Interviewer: The target is methylphosphotriester-DNA--protein-cysteine S-methyltransferase from Bacillota.

Target sequence: MTQYIDLHYNEDLSIDNIAQHFNISTGYLSRYFKSHLNVTVKEYLIAVRLKKARQDVLFSNYTILEIAYLHGFPNLKSFINAFKKVYHDTPAKYREKVRK

Starting minibinder: PRREARRLGRRLDRIVARAERYDTPDNASEFRILMVLYLDAKELQRRVRTERSLRRFRIEYETLRDAFLAFIREARAAQ

Structure prediction before any mutation:
């Protein structure tokens, strides 16, 4: 299940369409993530998206807006808020501060 | 390169163990997201074989070190 999410993380991925892909209930999928990974499906997806987006923040010339949409965030504000919460700087400031 | 990766990994493990003491209902989602990233970094550490892979792991180590330390600081300030 995590391999599927890791491959499709940048798409409009919901608990419903993941559950449909594996022919399981959303309740079973939720329990699987909690019991085996100790995270929600949403938390896991956010972690994957942030990890991949950070690589582009550091090593690409994409705008912060482009990075947000390339990695599946629904809008720029959502990306900035999630990035700040985990990495404690906006993506733009983080890019400015971090040495290659 | 494997020895240095193990050294950095142990340092990260100690920081994560400290951060675990500050896991609360109010910050649990952030902590769990950080834990996913930490486990991914541990897998990267395990695969370090060259100076190139060590440099990649060192970047991840530094990122997570800073993120977990910031998590601790914010959790302490909220108390």
């Amino acid at each position: 299940m995590t391999q599927y999410i890791d491959l499709h993380y940048n798409e409009d991925l919901s608990i419903d369409n993941i559950a449909q892909h594996f022919n399981i209930s959303t309740g079973y999928l939720s329990r699987y993530f909690k019991s085996h990974l100790n995270v929600t499906v949403k938390e896991y997806l956010i972690a994957v998206r942030l990890k991949k987006a950070r690589q582009d923040v550091l090593f690409s010339n994409y705008t912060i807006l482009e990075i947000a949409y390339l990695h599946g965030f629904p809008n720029l504000k959502s990306f900035i808020n999630a990035f700040k919460k985990v990495y404690h700087d906006t993506p733009a400031k983080y890019r400015e501060k971090v040495r290659k | 390169p494997r020895r240095e990766a193990r050294r950095l990994g142990r340092r990260l493990d100690r920081i994560v163990a400290r951060a675990e003491r500050y896991d609360t209902p109010d910050n649990a989602s952030e902590f769990r997201i950080l834990m996913v990233l930490y486990l991914d970094a541990k897998e990267l550490q395990r695969r370090v074989r060259t100076e190139r892979s060590l440099r990649r792991f060192r970047i991840e180590y530094e990122t997570l070190r800073d993120a977990f330390l910031a998590f601790i600081r914010e959790a302490r300030a909220a108390q």

Designer: All the structures and binding changes here are computational predictions, not observations.

Interviewer: With the starting binder as the reference, tell me if E30K+I33V compromises binding.

Designer: Yes, predicted binding is severely compromised. In the binder's second helix, E30 forms a salt bridge with target K85, while I33 nestles against target E43, I46 and A47. The mutant has no reliable placement. Lysine could repel K85 and valine could leave a gap, but their effects can't be separated.

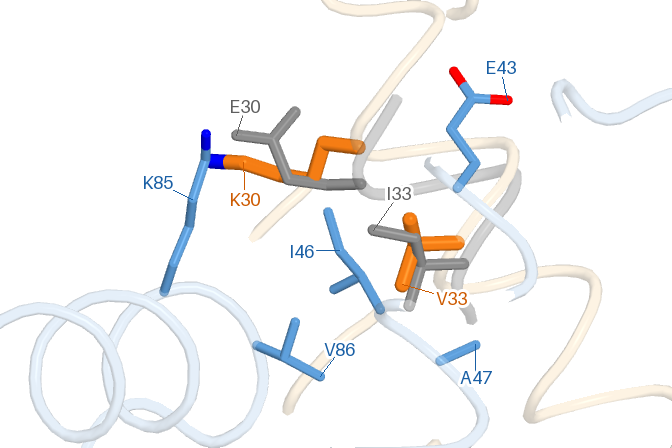
E30K+I33V near target E43, I46, A47 and K85, with old side chains gray, new ones orange and target residues blue. Each close-up shows one of several predicted models, with close polar atoms joined by dashes; some don't hold up in repeat predictions, and the text doesn't count them.

Interviewer: Assess whether I33R damages binding to the target.

Designer: It does; modelled binding suffers badly, and no convincing complex emerges. Isoleucine's spot against target I46 and A47 is largely nonpolar, so it probably can't accommodate a long, charged arginine.

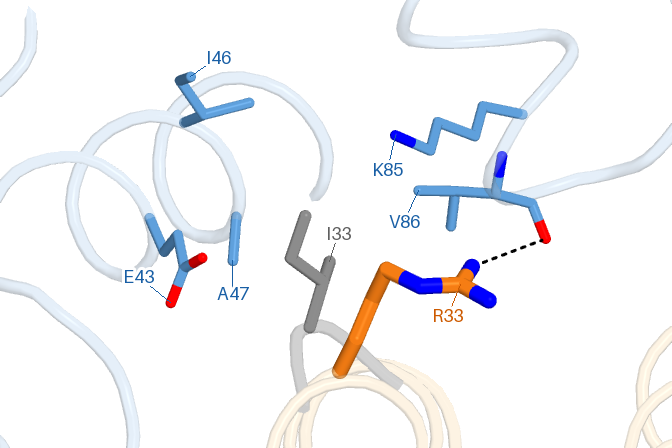
I33R beside target E43, I46 and A47.

Interviewer: What's your best estimate: does I33L+A70L strengthen, weaken or preserve binding?

Designer: Weakens it greatly, by this estimate, leaving the new contacts uncertain. Leucine branches differently from isoleucine and may fit position 33 poorly. In the binder's third helix, it may also crowd target H88, where A70 rests. Either could be responsible.

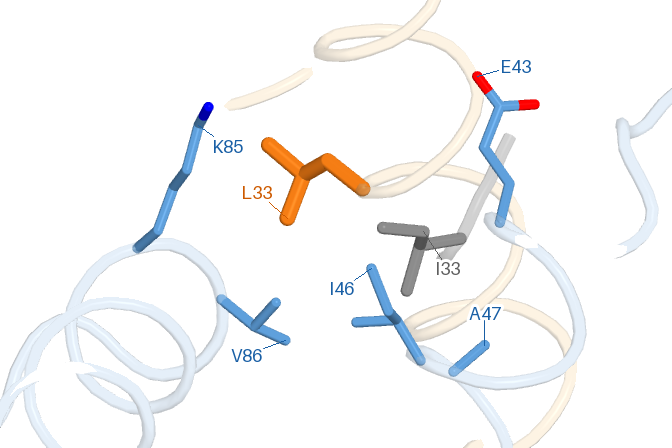
I33L beside target E43, I46 and A47.

Interviewer: Should I expect E30W+R32M to leave binding intact, or change it?

Designer: Expect a large change for the worse. Binder E30 and R32 form salt bridges with target K85 and E43, respectively. The mutant's position is unresolved, but neither replacement has the charge to keep those pairings.

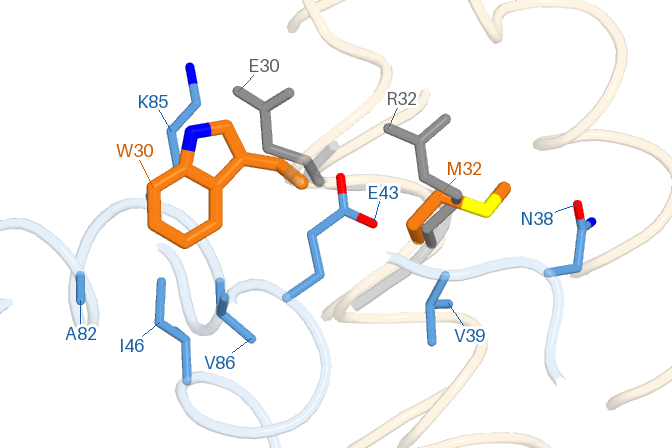
E30W+R32M with target V39, E43 and K85.

Interviewer: Hypothetically, would D40S make binding worse or better?

Designer: Neither, as modelled, so the reference stays. D40, in the binder's second helix, lies against target K51 and forms a salt bridge with it. Serine offers that lysine a hydrogen bond instead, which seems to serve about equally well.

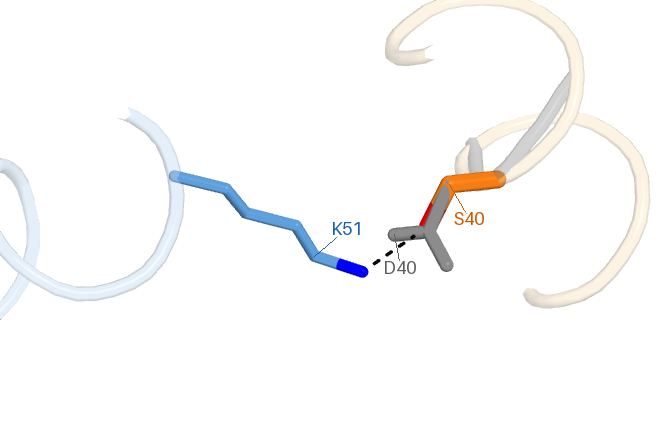
D40S beside target K51.

Interviewer: Does R32M alone weaken binding?

Designer: Yes, sharply, in the prediction. Binder R32 leans against target V39 and E43 while pairing with the latter's charge. Methionine is long but neutral, and gives no dependable bound structure. That suggests the salt bridge matters, and this mutation could by itself account for the E30W+R32M result.

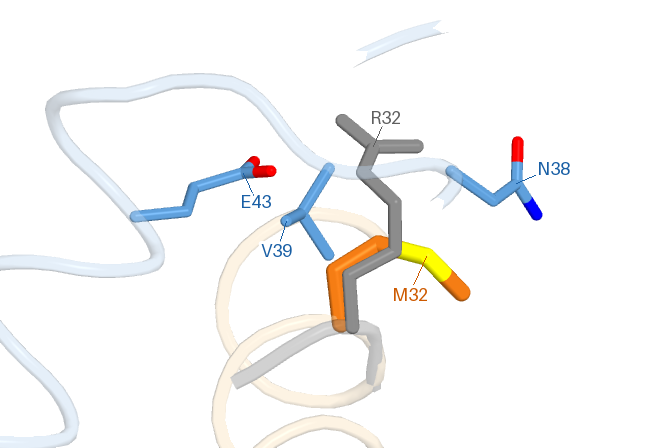
R32M near target N38, V39 and E43.

Interviewer: Tell me if R32N+D40T compromises binding.

Designer: Yes, computed binding falls steeply, with no clear docking arrangement. Asparagine lacks arginine's reach and charge toward target E43, and threonine gives up the salt bridge to target K51. The single mutants point toward position 32, though threonine may contribute.

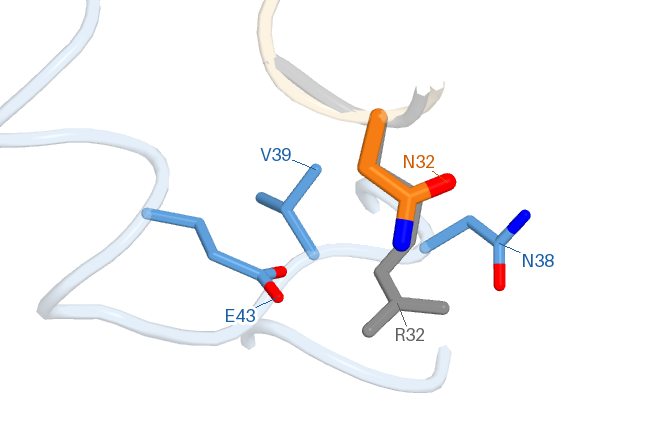
R32N, overlaid on the reference pose, near target N38, V39 and E43.

Interviewer: Assess whether R32H+D40L damages binding.

Designer: It does; predicted binding suffers heavily. Histidine is shorter than arginine and mostly neutral, probably a poor partner for target E43, while leucine's side chain can't hydrogen-bond to target K51. Both explanations are inferences, since the mutant's geometry is uncertain.

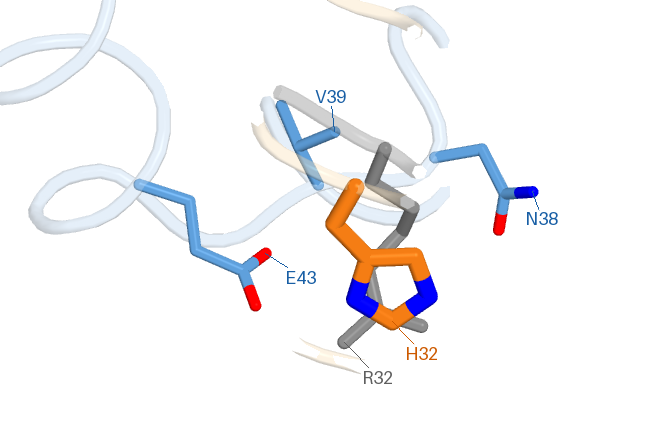
R32H near target N38, V39 and E43.

Interviewer: Would you estimate that L37E+A70E strengthens, weakens or preserves binding?

Designer: Weakens it a great deal, by this estimate. Binder L37, in the second helix, sits against target A47 and K51, and binder A70 against target H88. No trustworthy complex results. Burying a charge at either close contact could be costly, even with a lysine nearby.

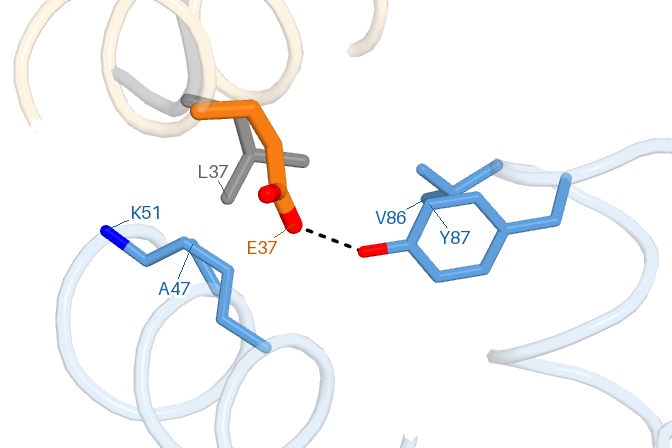
L37E among target A47, K51, V86 and Y87.

Interviewer: Should I expect E60P+A70W to change binding?

Designer: Yes, expect it to be much worse, with no settled placement. Proline removes binder E60's salt bridge to target R54 and may distort the third helix. Tryptophan may also be too bulky beside target H88.

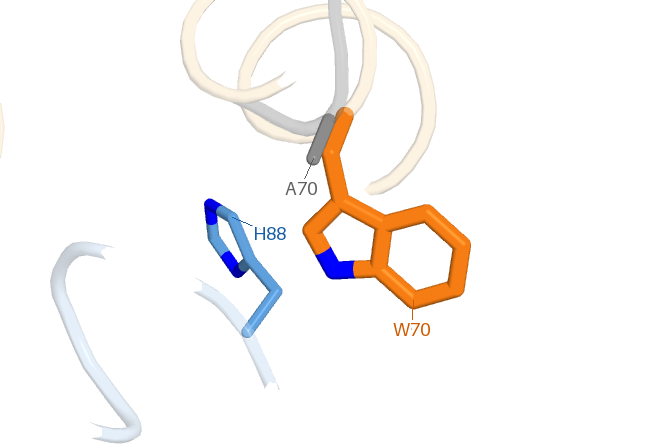
A70W beside target H88.

Interviewer: Hypothetically, would T63A make this binder worse or better?

Designer: Better, in the prediction, and this mutant becomes the reference. T63, in the binder's third helix, hydrogen-bonds to target R54 and touches both it and target Y87. Alanine keeps only the packing against R54. Lost contacts don't explain a gain, but alanine favors helices and may leave R54 more room.

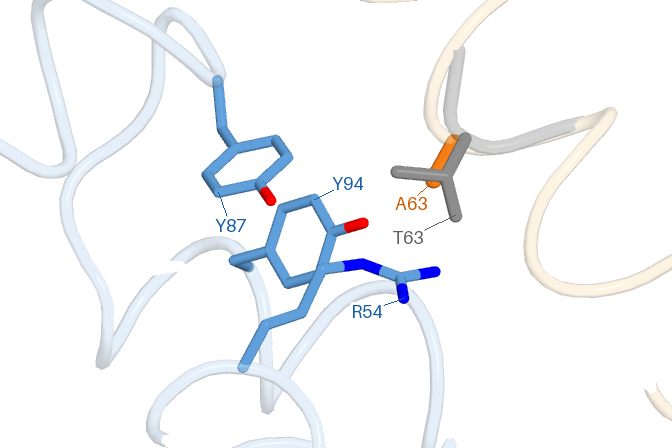
T63A with target R54, Y87 and Y94.

Interviewer: Does adding S29T+E74A weaken binding?

Designer: Yes, predicted binding drops. In the binder's second helix, threonine keeps S29's hydrogen bond to target E43 and adds some packing. In the third, alanine loses E74's hydrogen bond and packing with target H88. That loss may be the cause, but neither mutation is isolated.

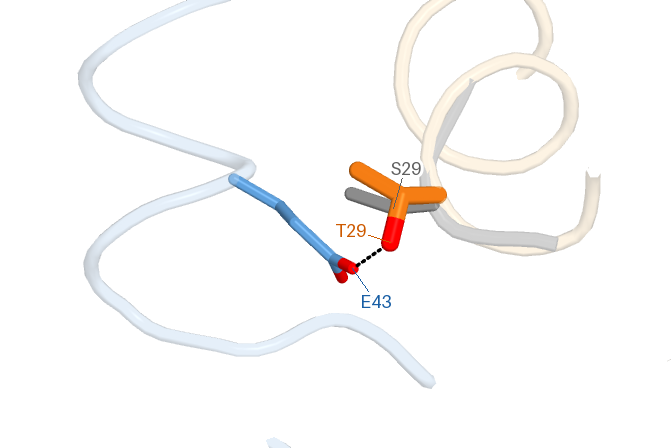
S29T beside target E43.

Interviewer: Tell me if E60Q compromises binding.

Designer: Yes, severely, as modelled. Glutamine is about glutamate's size but neutral. The salt bridge to target R54 disappears, leaving only a glancing contact with target K51, and binder I33 loses a contact with target V86. The charge may help hold the whole binder in position.

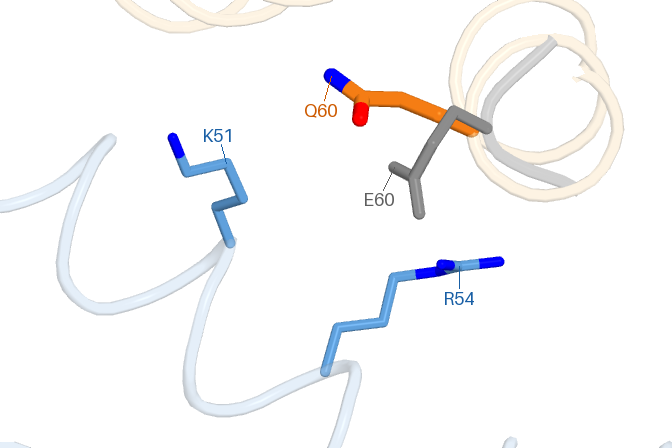
E60Q near target K51 and R54.

Interviewer: Assess whether E60R damages binding.

Designer: It does; computed binding suffers greatly, and the binder can't be placed with confidence. Arginine puts a positive charge where glutamate pairs with target R54, so repulsion is plausible. Like E60Q, it argues for an acid here.

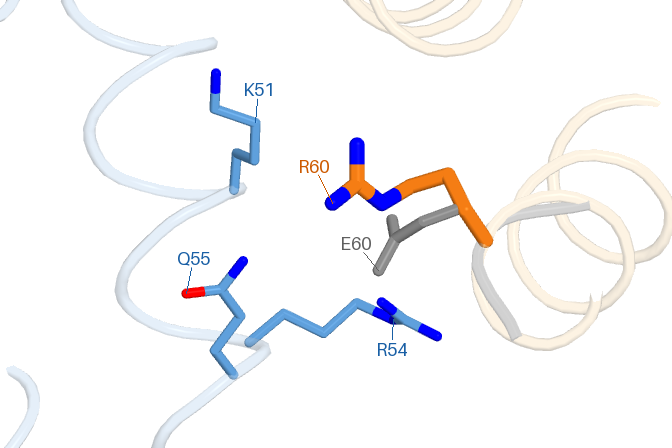
E60R, overlaid on the reference pose, near target K51, R54 and Q55.

Interviewer: Could you estimate whether A63L strengthens, weakens or preserves binding?

Designer: Weakens it drastically, by this estimate. Leucine keeps alanine's contact with target R54 and also reaches target Y94, so extra contact is no guarantee of improvement. Its bulk may disturb R54, which would fit alanine outperforming both threonine and leucine.

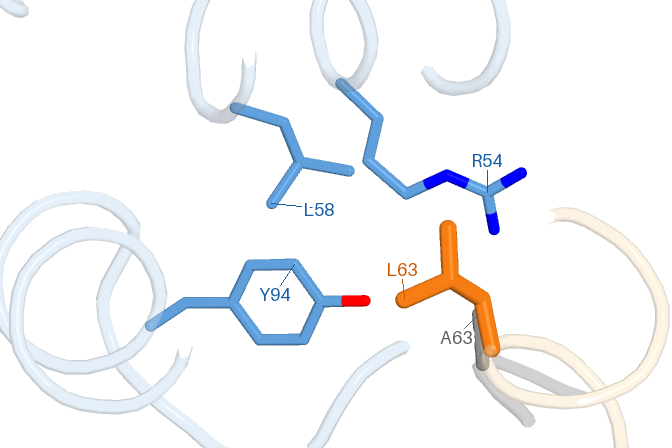
A63L with target R54, L58 and Y94.

Interviewer: Should I expect D40E to leave binding intact?

Designer: No, expect a change for the worse. Glutamate retains the salt bridge to target K51, but the longer side chain brings its negative charge near target D6. Repulsion there, or the loss of aspartate's packing against K51, may explain the decline.

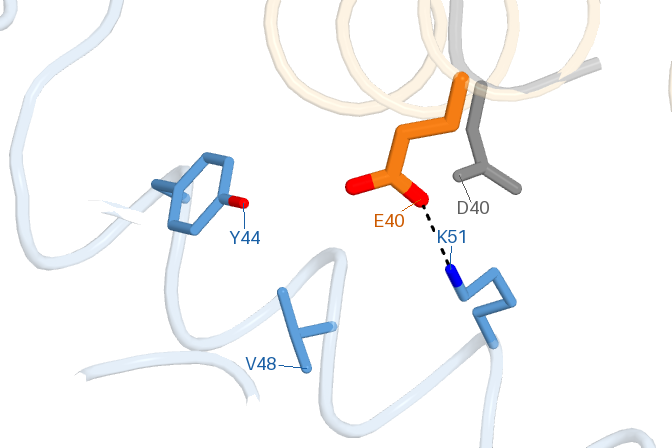
D40E near target Y44, V48 and K51.

Interviewer: Would A70G make binding worse or better?

Designer: Better, as computed, so it joins T63A in the reference. Alanine rests against target H88, whereas glycine only grazes it, and the backbone of binder A67 and F71 now hydrogen-bonds to that histidine. Removing the methyl group probably lets H88 approach the helix. This apparently outweighs losing binder E30's hydrogen bond to H88, binder E74's packing against it, and binder I33's contact with target V86.

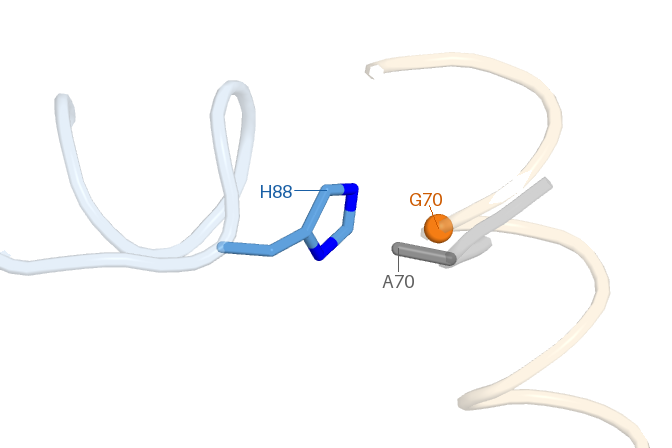
A70G beside target H88.

Interviewer: Does D23V+D40S weaken binding?

Designer: No, it strengthens predicted binding, and both mutations are kept. Binder position 23 lies in a loop, with no persistent target contact before or after. Serine again trades the salt bridge and packing with target K51 for a hydrogen bond. The contacts don't explain the gain. D40S alone is neutral in the starting binder, but the reference has changed, so neither mutation can take the credit.

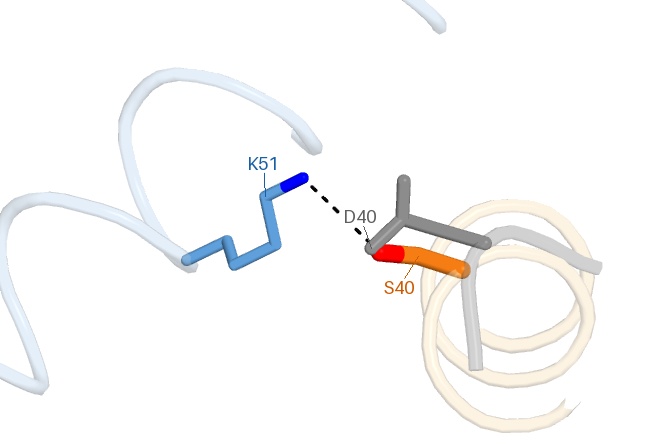
D40S beside target K51.

Interviewer: Which design comes out best overall?

Designer: The one carrying D23V+D40S+T63A+A70G, which has a confidently modelled interface and is predicted to bind far better than the start.

Its sequence: PRREARRLGRRLDRIVARAERYVTPDNASEFRILMVLYLSAKELQRRVRTERSLRRFRIEYEALRDAFLGFIREARAAQ

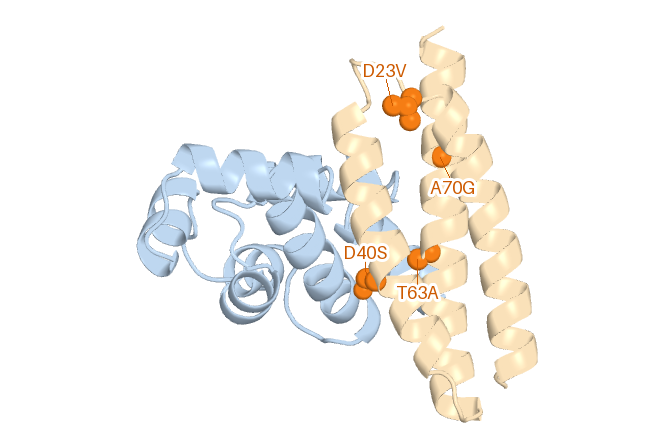
The final complex, with the target pale blue, the binder pale orange and side chains that differ from the start as orange spheres.

Interviewer: So what does this target want from a binder?

Designer: The predictions favor a nonpolar strip flanked by matching charges. On the binder's second helix, I33, V36 and L37 cover the target surface around Y44, I46 and A47. Binder R32 pairs with target E43, and binder E60 with target R54. Single mutations give the clearest support for keeping R32, I33 and E60. Binder S29 and E30 also hold on to target E43 and K85, though their individual worth is less certain.

Elsewhere on the binder, the predictions favor small residues: alanine at 63 beside target R54, glycine at 70 so that target H88 can reach the backbone, and a short polar serine or aspartate at 40 for target K51. They disfavor removing the charge at 32 or 60, putting arginine into the nonpolar strip, adding bulk at 63 and lengthening the acid at 40. Large residues at 70 also look unpromising, though they appear only alongside other mutations.